Mutating a minibinder against a Knr4/Smi1-like protein

The target is a Knr4/Smi1-like domain-containing protein from Bacteroidota.

Target sequence: MTPIQQLKSILTEQYVSEDGDEYKIELKQGLTDQQIDDLAKRVPMRQIPAEIRELLKFACGFEFYGLEEITFDGIGEFGFEEFFPNSVQLMGDGFGNFWILDIDSNGNWGSVFYVCHSPAVIVKHSDNLSQFIEHINEFGKNDSNSNLDIIHEKVVIDIWNQNNGFIDTETARQSSDAILEKFALSLPDNFAIADLRNKPNQTGFAWGKFGPNIDKAKRHETELIWGIEKPTNKGLLSKLFGR

Starting binder sequence: RRYDWPLRRYARLYIKYPEFADDLDDWSDYFYRRHGVRFLPDRDGDDIRIYFRFDDGDVEYLDYDADNGLRFR

This is the structural model for those sequences.
Amino acid sequence: MTPIQQLKSILTEQYVSEDGDEYKIELKQGLTDQQIDDLAKRVPMRQIPAEIRELLKFACGFEFYGLEEITFDGIGEFGFEEFFPNSVQLMGDGFGNFWILDIDSNGNWGSVFYVCHSPAVIVKHSDNLSQFIEHINEFGKNDSNSNLDIIHEKVVIDIWNQNNGFIDTETARQSSDAILEKFALSLPDNFAIADLRNKPNQTGFAWGKFGPNIDKAKRHETELIWGIEKPTNKGLLSKLFGR
Amino acid sequence: RRYDWPLRRYARLYIKYPEFADDLDDWSDYFYRRHGVRFLPDRDGDDIRIYFRFDDGDVEYLDYDADNGLRFR
Repeated sequence: MTPIQQLKSILTEQYVSEDGDEYKIELKQGLTDQQIDDLAKRVPMRQIPAEIRELLKFACGFEFYGLEEITFDGIGEFGFEEFFPNSVQLMGDGFGNFWILDIDSNGNWGSVFYVCHSPAVIVKHSDNLSQFIEHINEFGKNDSNSNLDIIHEKVVIDIWNQNNGFIDTETARQSSDAILEKFALSLPDNFAIADLRNKPNQTGFAWGKFGPNIDKAKRHETELIWGIEKPTNKGLLSKLFGR
Repeated sequence: RRYDWPLRRYARLYIKYPEFADDLDDWSDYFYRRHGVRFLPDRDGDDIRIYFRFDDGDVEYLDYDADNGLRFR
């Protein structure tokens, strides 16, 4: 289902707030062709895919009770460009965390990620924009335990505590996966690698475990692969020699 | 009720995950900058009240106790 088909499929849904008031999706006005052409100047390949242009002409976003505004044209800087050089800021949660859609260097509109700054975790949330819209509908029908509602309490916290989202660079350099091997060979030895290619939703990595400095991240040019610079082994050498 | 979902989400995390208190301070700072709402949690033994002071002067709060769970007041 295309994003516009998915959005249209839920326009007639009636939702009920905790106070018993009925609400529904309220569309924001669509963009003109000129506005979409201007938007295209800010994305890779300077073009908007045909199905996204169709969506943007229909609606540039929507209001949904209980959530911050959802936008499809939110292209710009949001502070995590080291991980997502090109993205659409779909929705915030009011706490400085965001659902964003990755746009790769070939101009393809890809998967949706929840980007949490505290604790510093990145999570694959939805396979694509259509599924993200479906997750909004799910939230409206069953906000407790919905995929959207549990993202922090169950997913972010588990990823942060388990800290199992990384491959060390030496292991990656020995991989039979040529893309991973080549990326790892391009990095210094003191990096950890996160690879979210072909991973299910709710998979992610705790990038903040290596310190607060986002500048330590390197993104693969096109793939959902990241390298994070680890702290130096000065503590280990100090322990061996300082006794 | 204004910001019902995000306020309840903050409250649940404050109650269940005291180890993330510093993270929740950062969250409340962001929310204040965006919406003008100050979060003022108050713990009295097992009972918790989280005050929300809005930029129009209104004050609301969520109460938590083991018998009744989380409630707006």

All structures and binding outcomes described here are computed predictions, not measurements.

Incorporating R8Y + R34M into the starting binder is predicted to reduce affinity sharply. R8, in the binder's first helix, forms a salt bridge with target E18, and R34, in the second, forms one with target E68. The mutant cannot be placed reliably on the target, perhaps because neither replacement carries a positive charge.

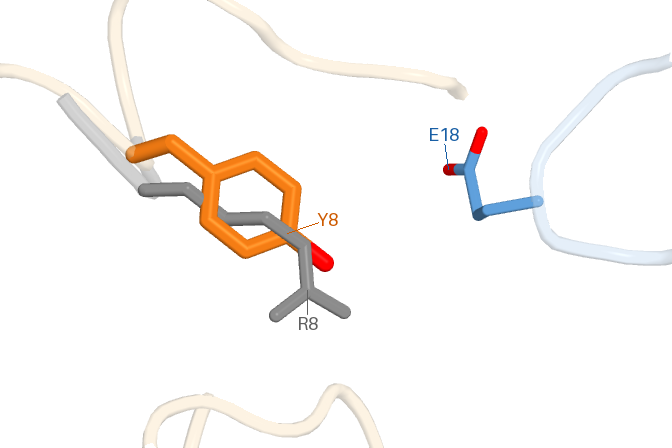
R8Y near target E18, with the old side chain in gray, the new one in orange and target residues in blue. Throughout, dashed lines are the polar contacts of just the one model drawn; the text counts only contacts that most of the models share.

Should P6N + D23T + Y30E + R34K be made, recognition of the target is expected to deteriorate. K34 preserves the salt bridge to target E68, and N6 adds a hydrogen bond to the target's D93 backbone. However, T23 gives up the hydrogen bond to target S118 and the contact with P119, while E30 no longer reaches target G96. These losses may outweigh the gain.

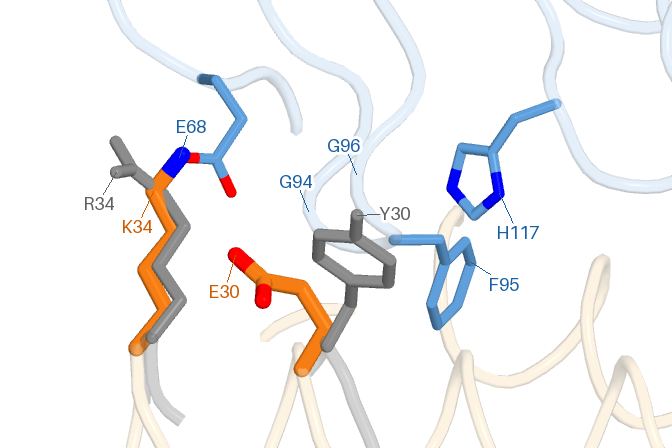
Y30E and R34K with target E68, G94, F95, G96 and H117.

As a variant of the starting design, R12H + F31R is predicted to be a much weaker binder. R12 pairs with target D149 and E153, and F31 lies against target G94 and F95. No dependable complex emerges. Histidine is shorter than arginine and mostly neutral, while R31 would bring a charge to a nonpolar contact, so either could be responsible.

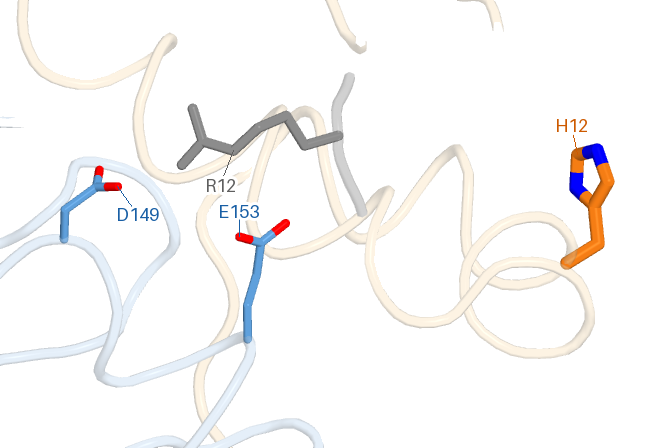
R12H, laid onto the earlier design's pose, with target D149 and E153.

Introducing R8Y + F31P greatly lowers the binder's predicted affinity, and its position on the target becomes uncertain. Y8 again cannot form the salt bridge to target E18. Proline removes the aromatic ring beside target F95 and, lacking a backbone amide hydrogen, may also distort the second helix.

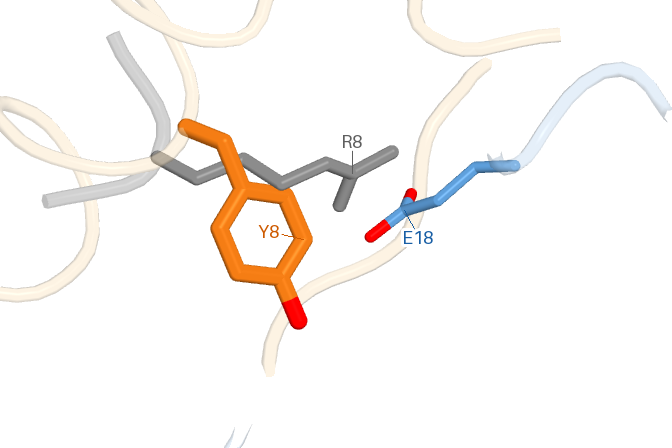
R8Y, laid onto the earlier design's pose, with target E18.

Incorporating R8Q + R12E is expected to reduce affinity severely. Both arginines face acidic target residues, R8 at E18 and R12 at D149 and E153. Glutamine removes one positive charge and glutamate reverses the other, which plausibly explains why no convincing binding mode remains.

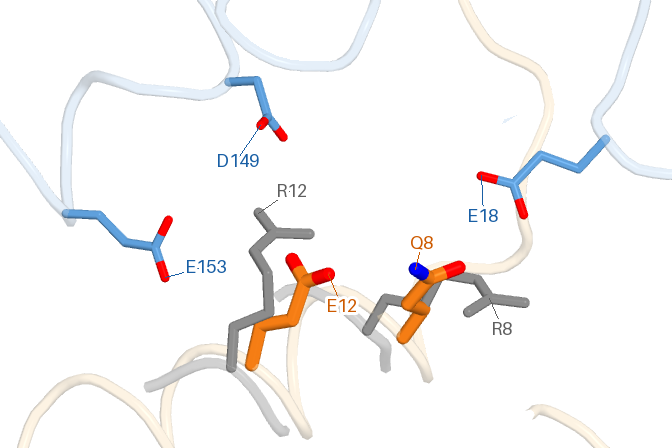
R12E and R8Q, laid onto the earlier design's pose, with target E18, D149 and E153.

Should L13A + Y30E be made, predicted recognition will deteriorate markedly. L13 in the first helix rests against target E153, which the small alanine only grazes. E30 keeps the tyrosine's contacts with target F95 and G96, but binder D23 loses its hydrogen bond to target S118. Thinner packing at position 13 may contribute, although this pair does not isolate it.

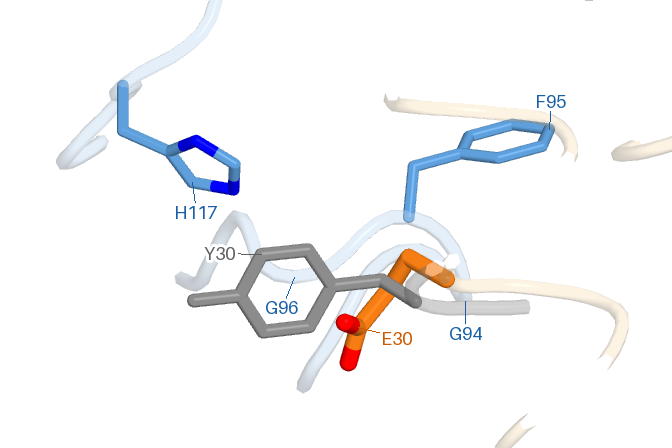
Y30E with target G94, F95, G96 and H117.

As a variant of the starting design, Y17H + F20M + D22G + D23H is predicted to be a stronger binder. In the loop between the helices, H17 retains the hydrogen bond to the target's E153 backbone, and M20 still meets target P119 and I157, though not W160. H23 preserves the contacts with target S118 and P119, and position 22 makes no lasting contact before or after.

Elsewhere, binder K16 gains a salt bridge to target E153, W5 reaches target G66, and R9 moves its hydrogen bond from target Y114 to H152. The benefit may therefore come from small adjustments across the interface. All four mutations are carried forward in the best design so far.

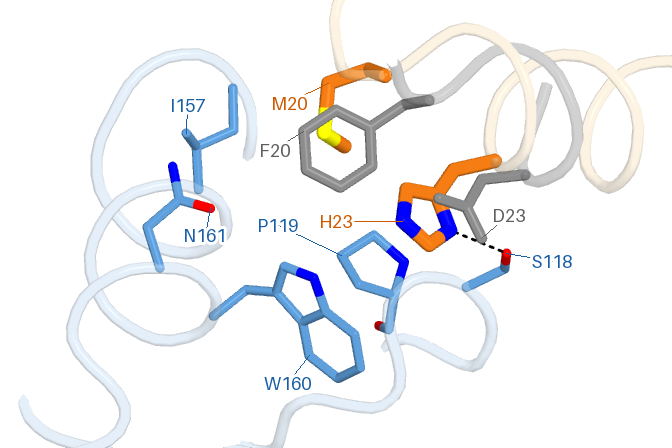
D23H and F20M with target S118, P119, I157, W160 and N161.

Introducing F31L + R34Y into this design lowers its predicted affinity substantially, leaving no trustworthy complex. Leucine remains hydrophobic but lacks the flat ring that lies against target G94 and F95, and tyrosine cannot replace the charge pairing with target E68. Either change could be the cause.

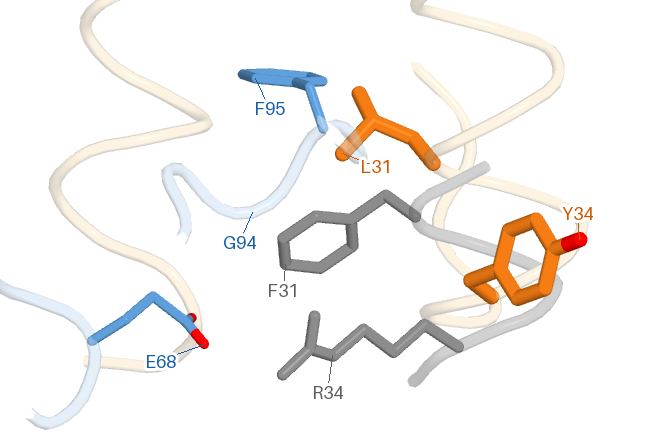
F31L and R34Y with target E68, G94 and F95.

Incorporating R9F + Y10S + L13N + R34N is predicted to reduce affinity drastically. Binder R9 and L13 both touch target H152, while Y10 only brushes target F95. The mutant alters all three first-helix side chains and removes the charge facing target E68. It has no well-defined placement, so the damage cannot be traced to one position.

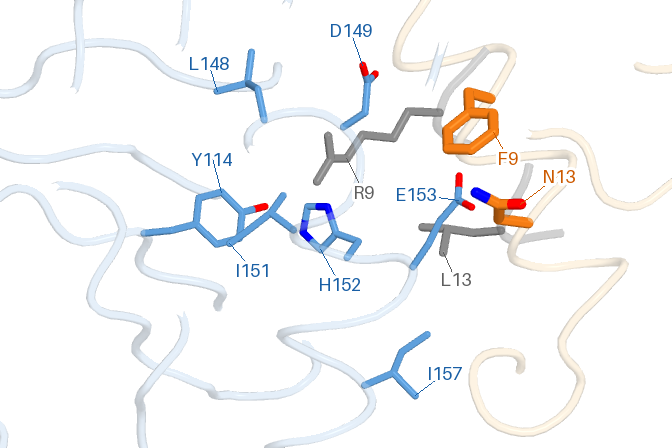
R9F and L13N, laid onto the earlier design's pose, with target Y114, L148, D149, I151, H152, E153 and I157.

Should R1Q + Y30F be made, recognition is expected to deteriorate considerably. At the binder's N-terminus, Q1 keeps a backbone hydrogen bond to target Y65 but loses the salt bridge to target D19. F30 stays against target F95 and G96, exchanging G94 for H117. Binder R9 also lets go of target H152, and binder D4 sits near the like-charged target E18. Poorer electrostatics may account for part of the decline.

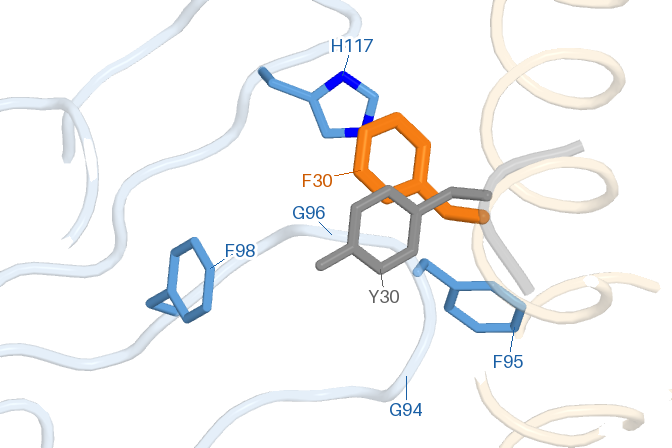
Y30F with target G94, F95, G96, F98 and H117.

As a variant of the best design so far, R9Y + E19R + R34I + F39W is predicted to bind far more weakly. Its binding mode is unresolved. Larger rings might crowd target H152 at binder position 9 and target F95 at position 39, in the first strand, while I34 cannot pair with target E68. The binder's loop residue E19 had only a glancing contact with target I157.

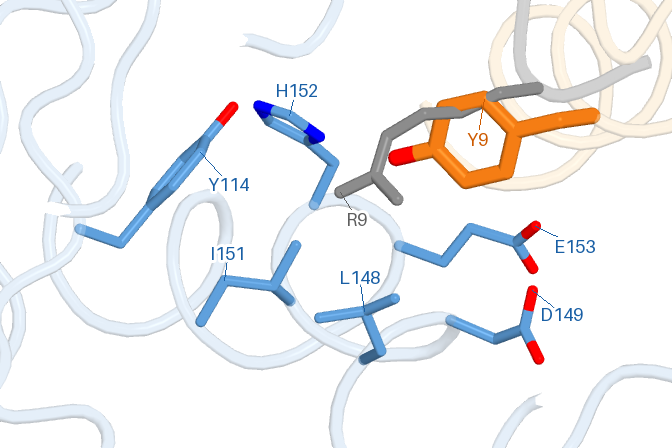
R9Y, laid onto the earlier design's pose, with target Y114, L148, D149, I151, H152 and E153.

Introducing R9V + R71V into the binder raises its predicted affinity. Valine gives up the arginine's hydrogen bond to target H152 but nestles against both H152 and F95. Binder W5 now reaches target H152 too, and F31 forms a backbone hydrogen bond with target G94, although H17 loses its bond to the target's E153 backbone.

Position 71, in the fourth strand, stays clear of the target, making V9 the likelier contributor. A compact nonpolar side chain may fit here better than arginine or the aromatic rings tried earlier. Both mutations are kept.

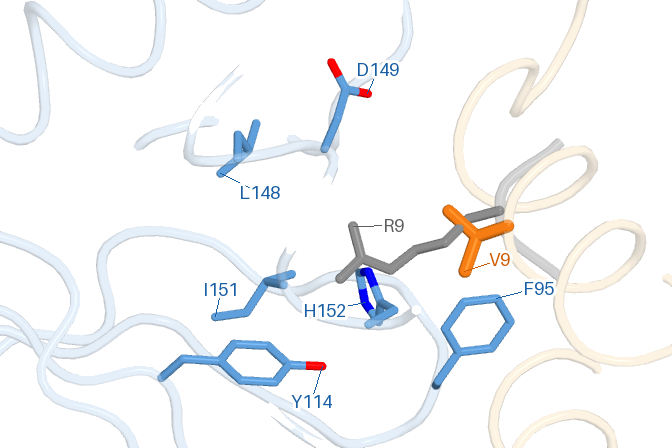
R9V with target F95, Y114, L148, D149, I151 and H152.

Incorporating P6Q + L13T + H35F + F54H is expected to reduce affinity steeply. Q6 adds contact with target D93, and T13 hydrogen-bonds to target H152 but leaves E153. F35 trades a hydrogen bond to target E68 for contact with G96 and F98, while position 54 remains off the interface. The binder shifts, losing the contacts from W5 to target H152 and from F31 to the target's G94 backbone. The new interactions apparently do not compensate.

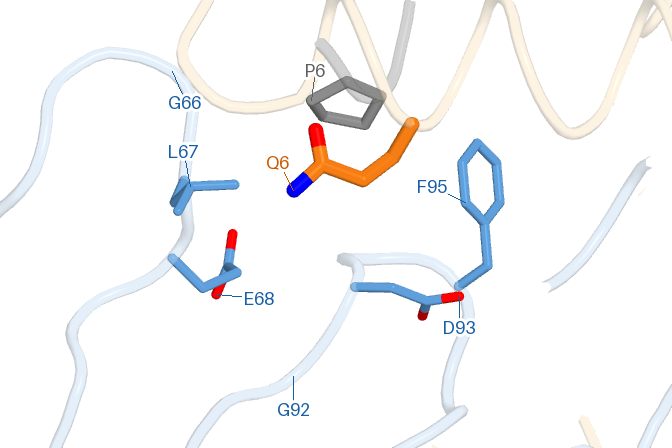
P6Q with target G66, L67, E68, G92, D93 and F95.

Should K16I + R34I be made, predicted recognition will deteriorate badly. K16 forms a salt bridge with target E153, and R34 forms one with target E68 while also touching G94. No reliable complex is found, consistent with hydrophobic side chains being poor partners for these acidic sites.

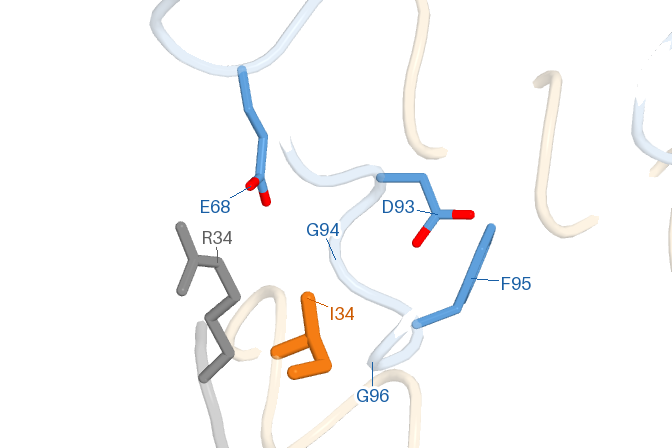
R34I, laid onto the earlier design's pose, with target E68, D93, G94, F95 and G96.

As a variant of the best design so far, L13H + K16F + H23R + F39S is modelled as a much weaker binder. It changes the leucine against target H152 and E153, the lysine paired with E153, the histidine bonded to S118 and the ring against F95. With so much of the interface altered, the binder finds no clear position, and no single cause stands out.

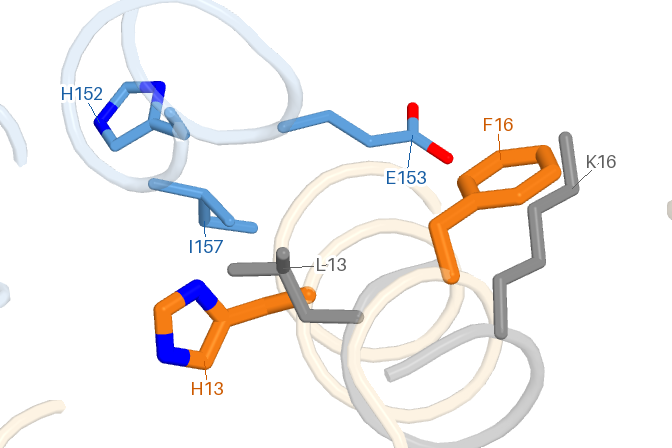
L13H and K16F, laid onto the earlier design's pose, with target H152, E153 and I157.

Introducing R2K + P6A + S28A + Y30D raises the binder's predicted affinity. D30 keeps the contacts with target F95 and G96 and adds a hydrogen bond to target H117. Aspartate's short reach may suit this site, since mutants with glutamate or phenylalanine here fared poorly, albeit with other changes. A6 touches target F95 as proline did. Positions 2 and 28 make no persistent target contact, though the alanines at 6 and 28 may stabilize the helices. The gain comes despite R8 losing its salt bridge to target E18, and all four mutations are carried forward.

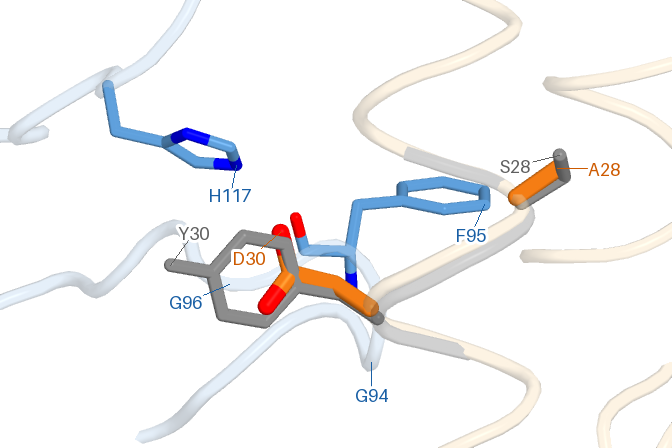
Y30D and S28A with target G94, F95, G96 and H117.

Incorporating D4A + I48A is predicted to reduce affinity. A4 removes a negative charge close to target D19, and binder R8 and R34 regain salt bridges to target E18 and E68, so the contacts do not explain the decline. I48, in the second strand, lies off the interface, and shortening it might weaken the binder's own fold.

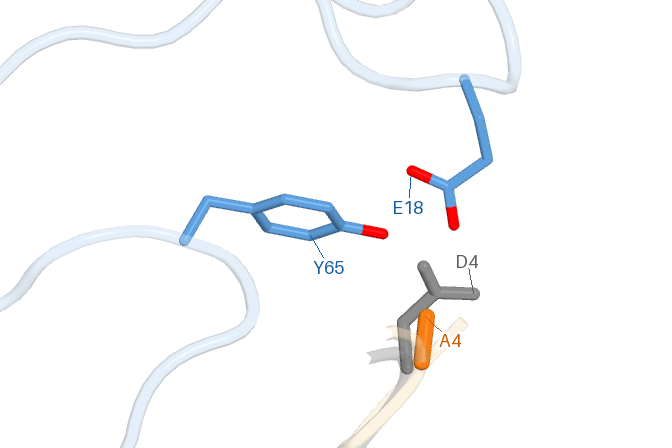
D4A with target E18 and Y65.

The best design overall combines R2K + P6A + R9V + Y17H + F20M + D22G + D23H + S28A + Y30D + R71V. It has a confidently modelled interface and is predicted to bind far better than the starting design.

Final binder sequence: RKYDWALRVYARLYIKHPEMAGHLDDWADDFYRRHGVRFLPDRDGDDIRIYFRFDDGDVEYLDYDADNGLVFR

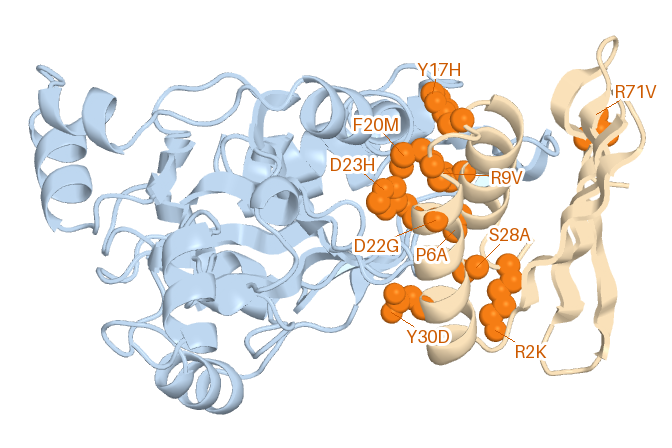
The final complex, with the target in pale blue, the binder in pale orange and side chains that differ from the start as orange spheres.

The predictions favor a binder that surrounds target F95 with nonpolar side chains: small ones at binder positions 6 and 9, and aromatic ones at 10, 27, 31 and 39. Binder W5, never mutated, lies among target L67, W99, F139, L148 and H152 and hydrogen-bonds to D149. Leucine at 13 covers target H152 and E153, and methionine at 20 covers P119 and I157. Around this core, the predictions favor hydrogen-bonding side chains, with binder H23 and D26 at target S118, D30 at H117 and H35 at E68.

They also favor keeping positive residues at binder positions 1, 8, 12, 16 and 34, near the target's acidic groups, although not every salt bridge persists in the final model. Changes to avoid include removing those charges, replacing F31 or L13, and placing a large ring at position 9. Because every mutant combines several mutations, these preferences are inferences from recurring patterns.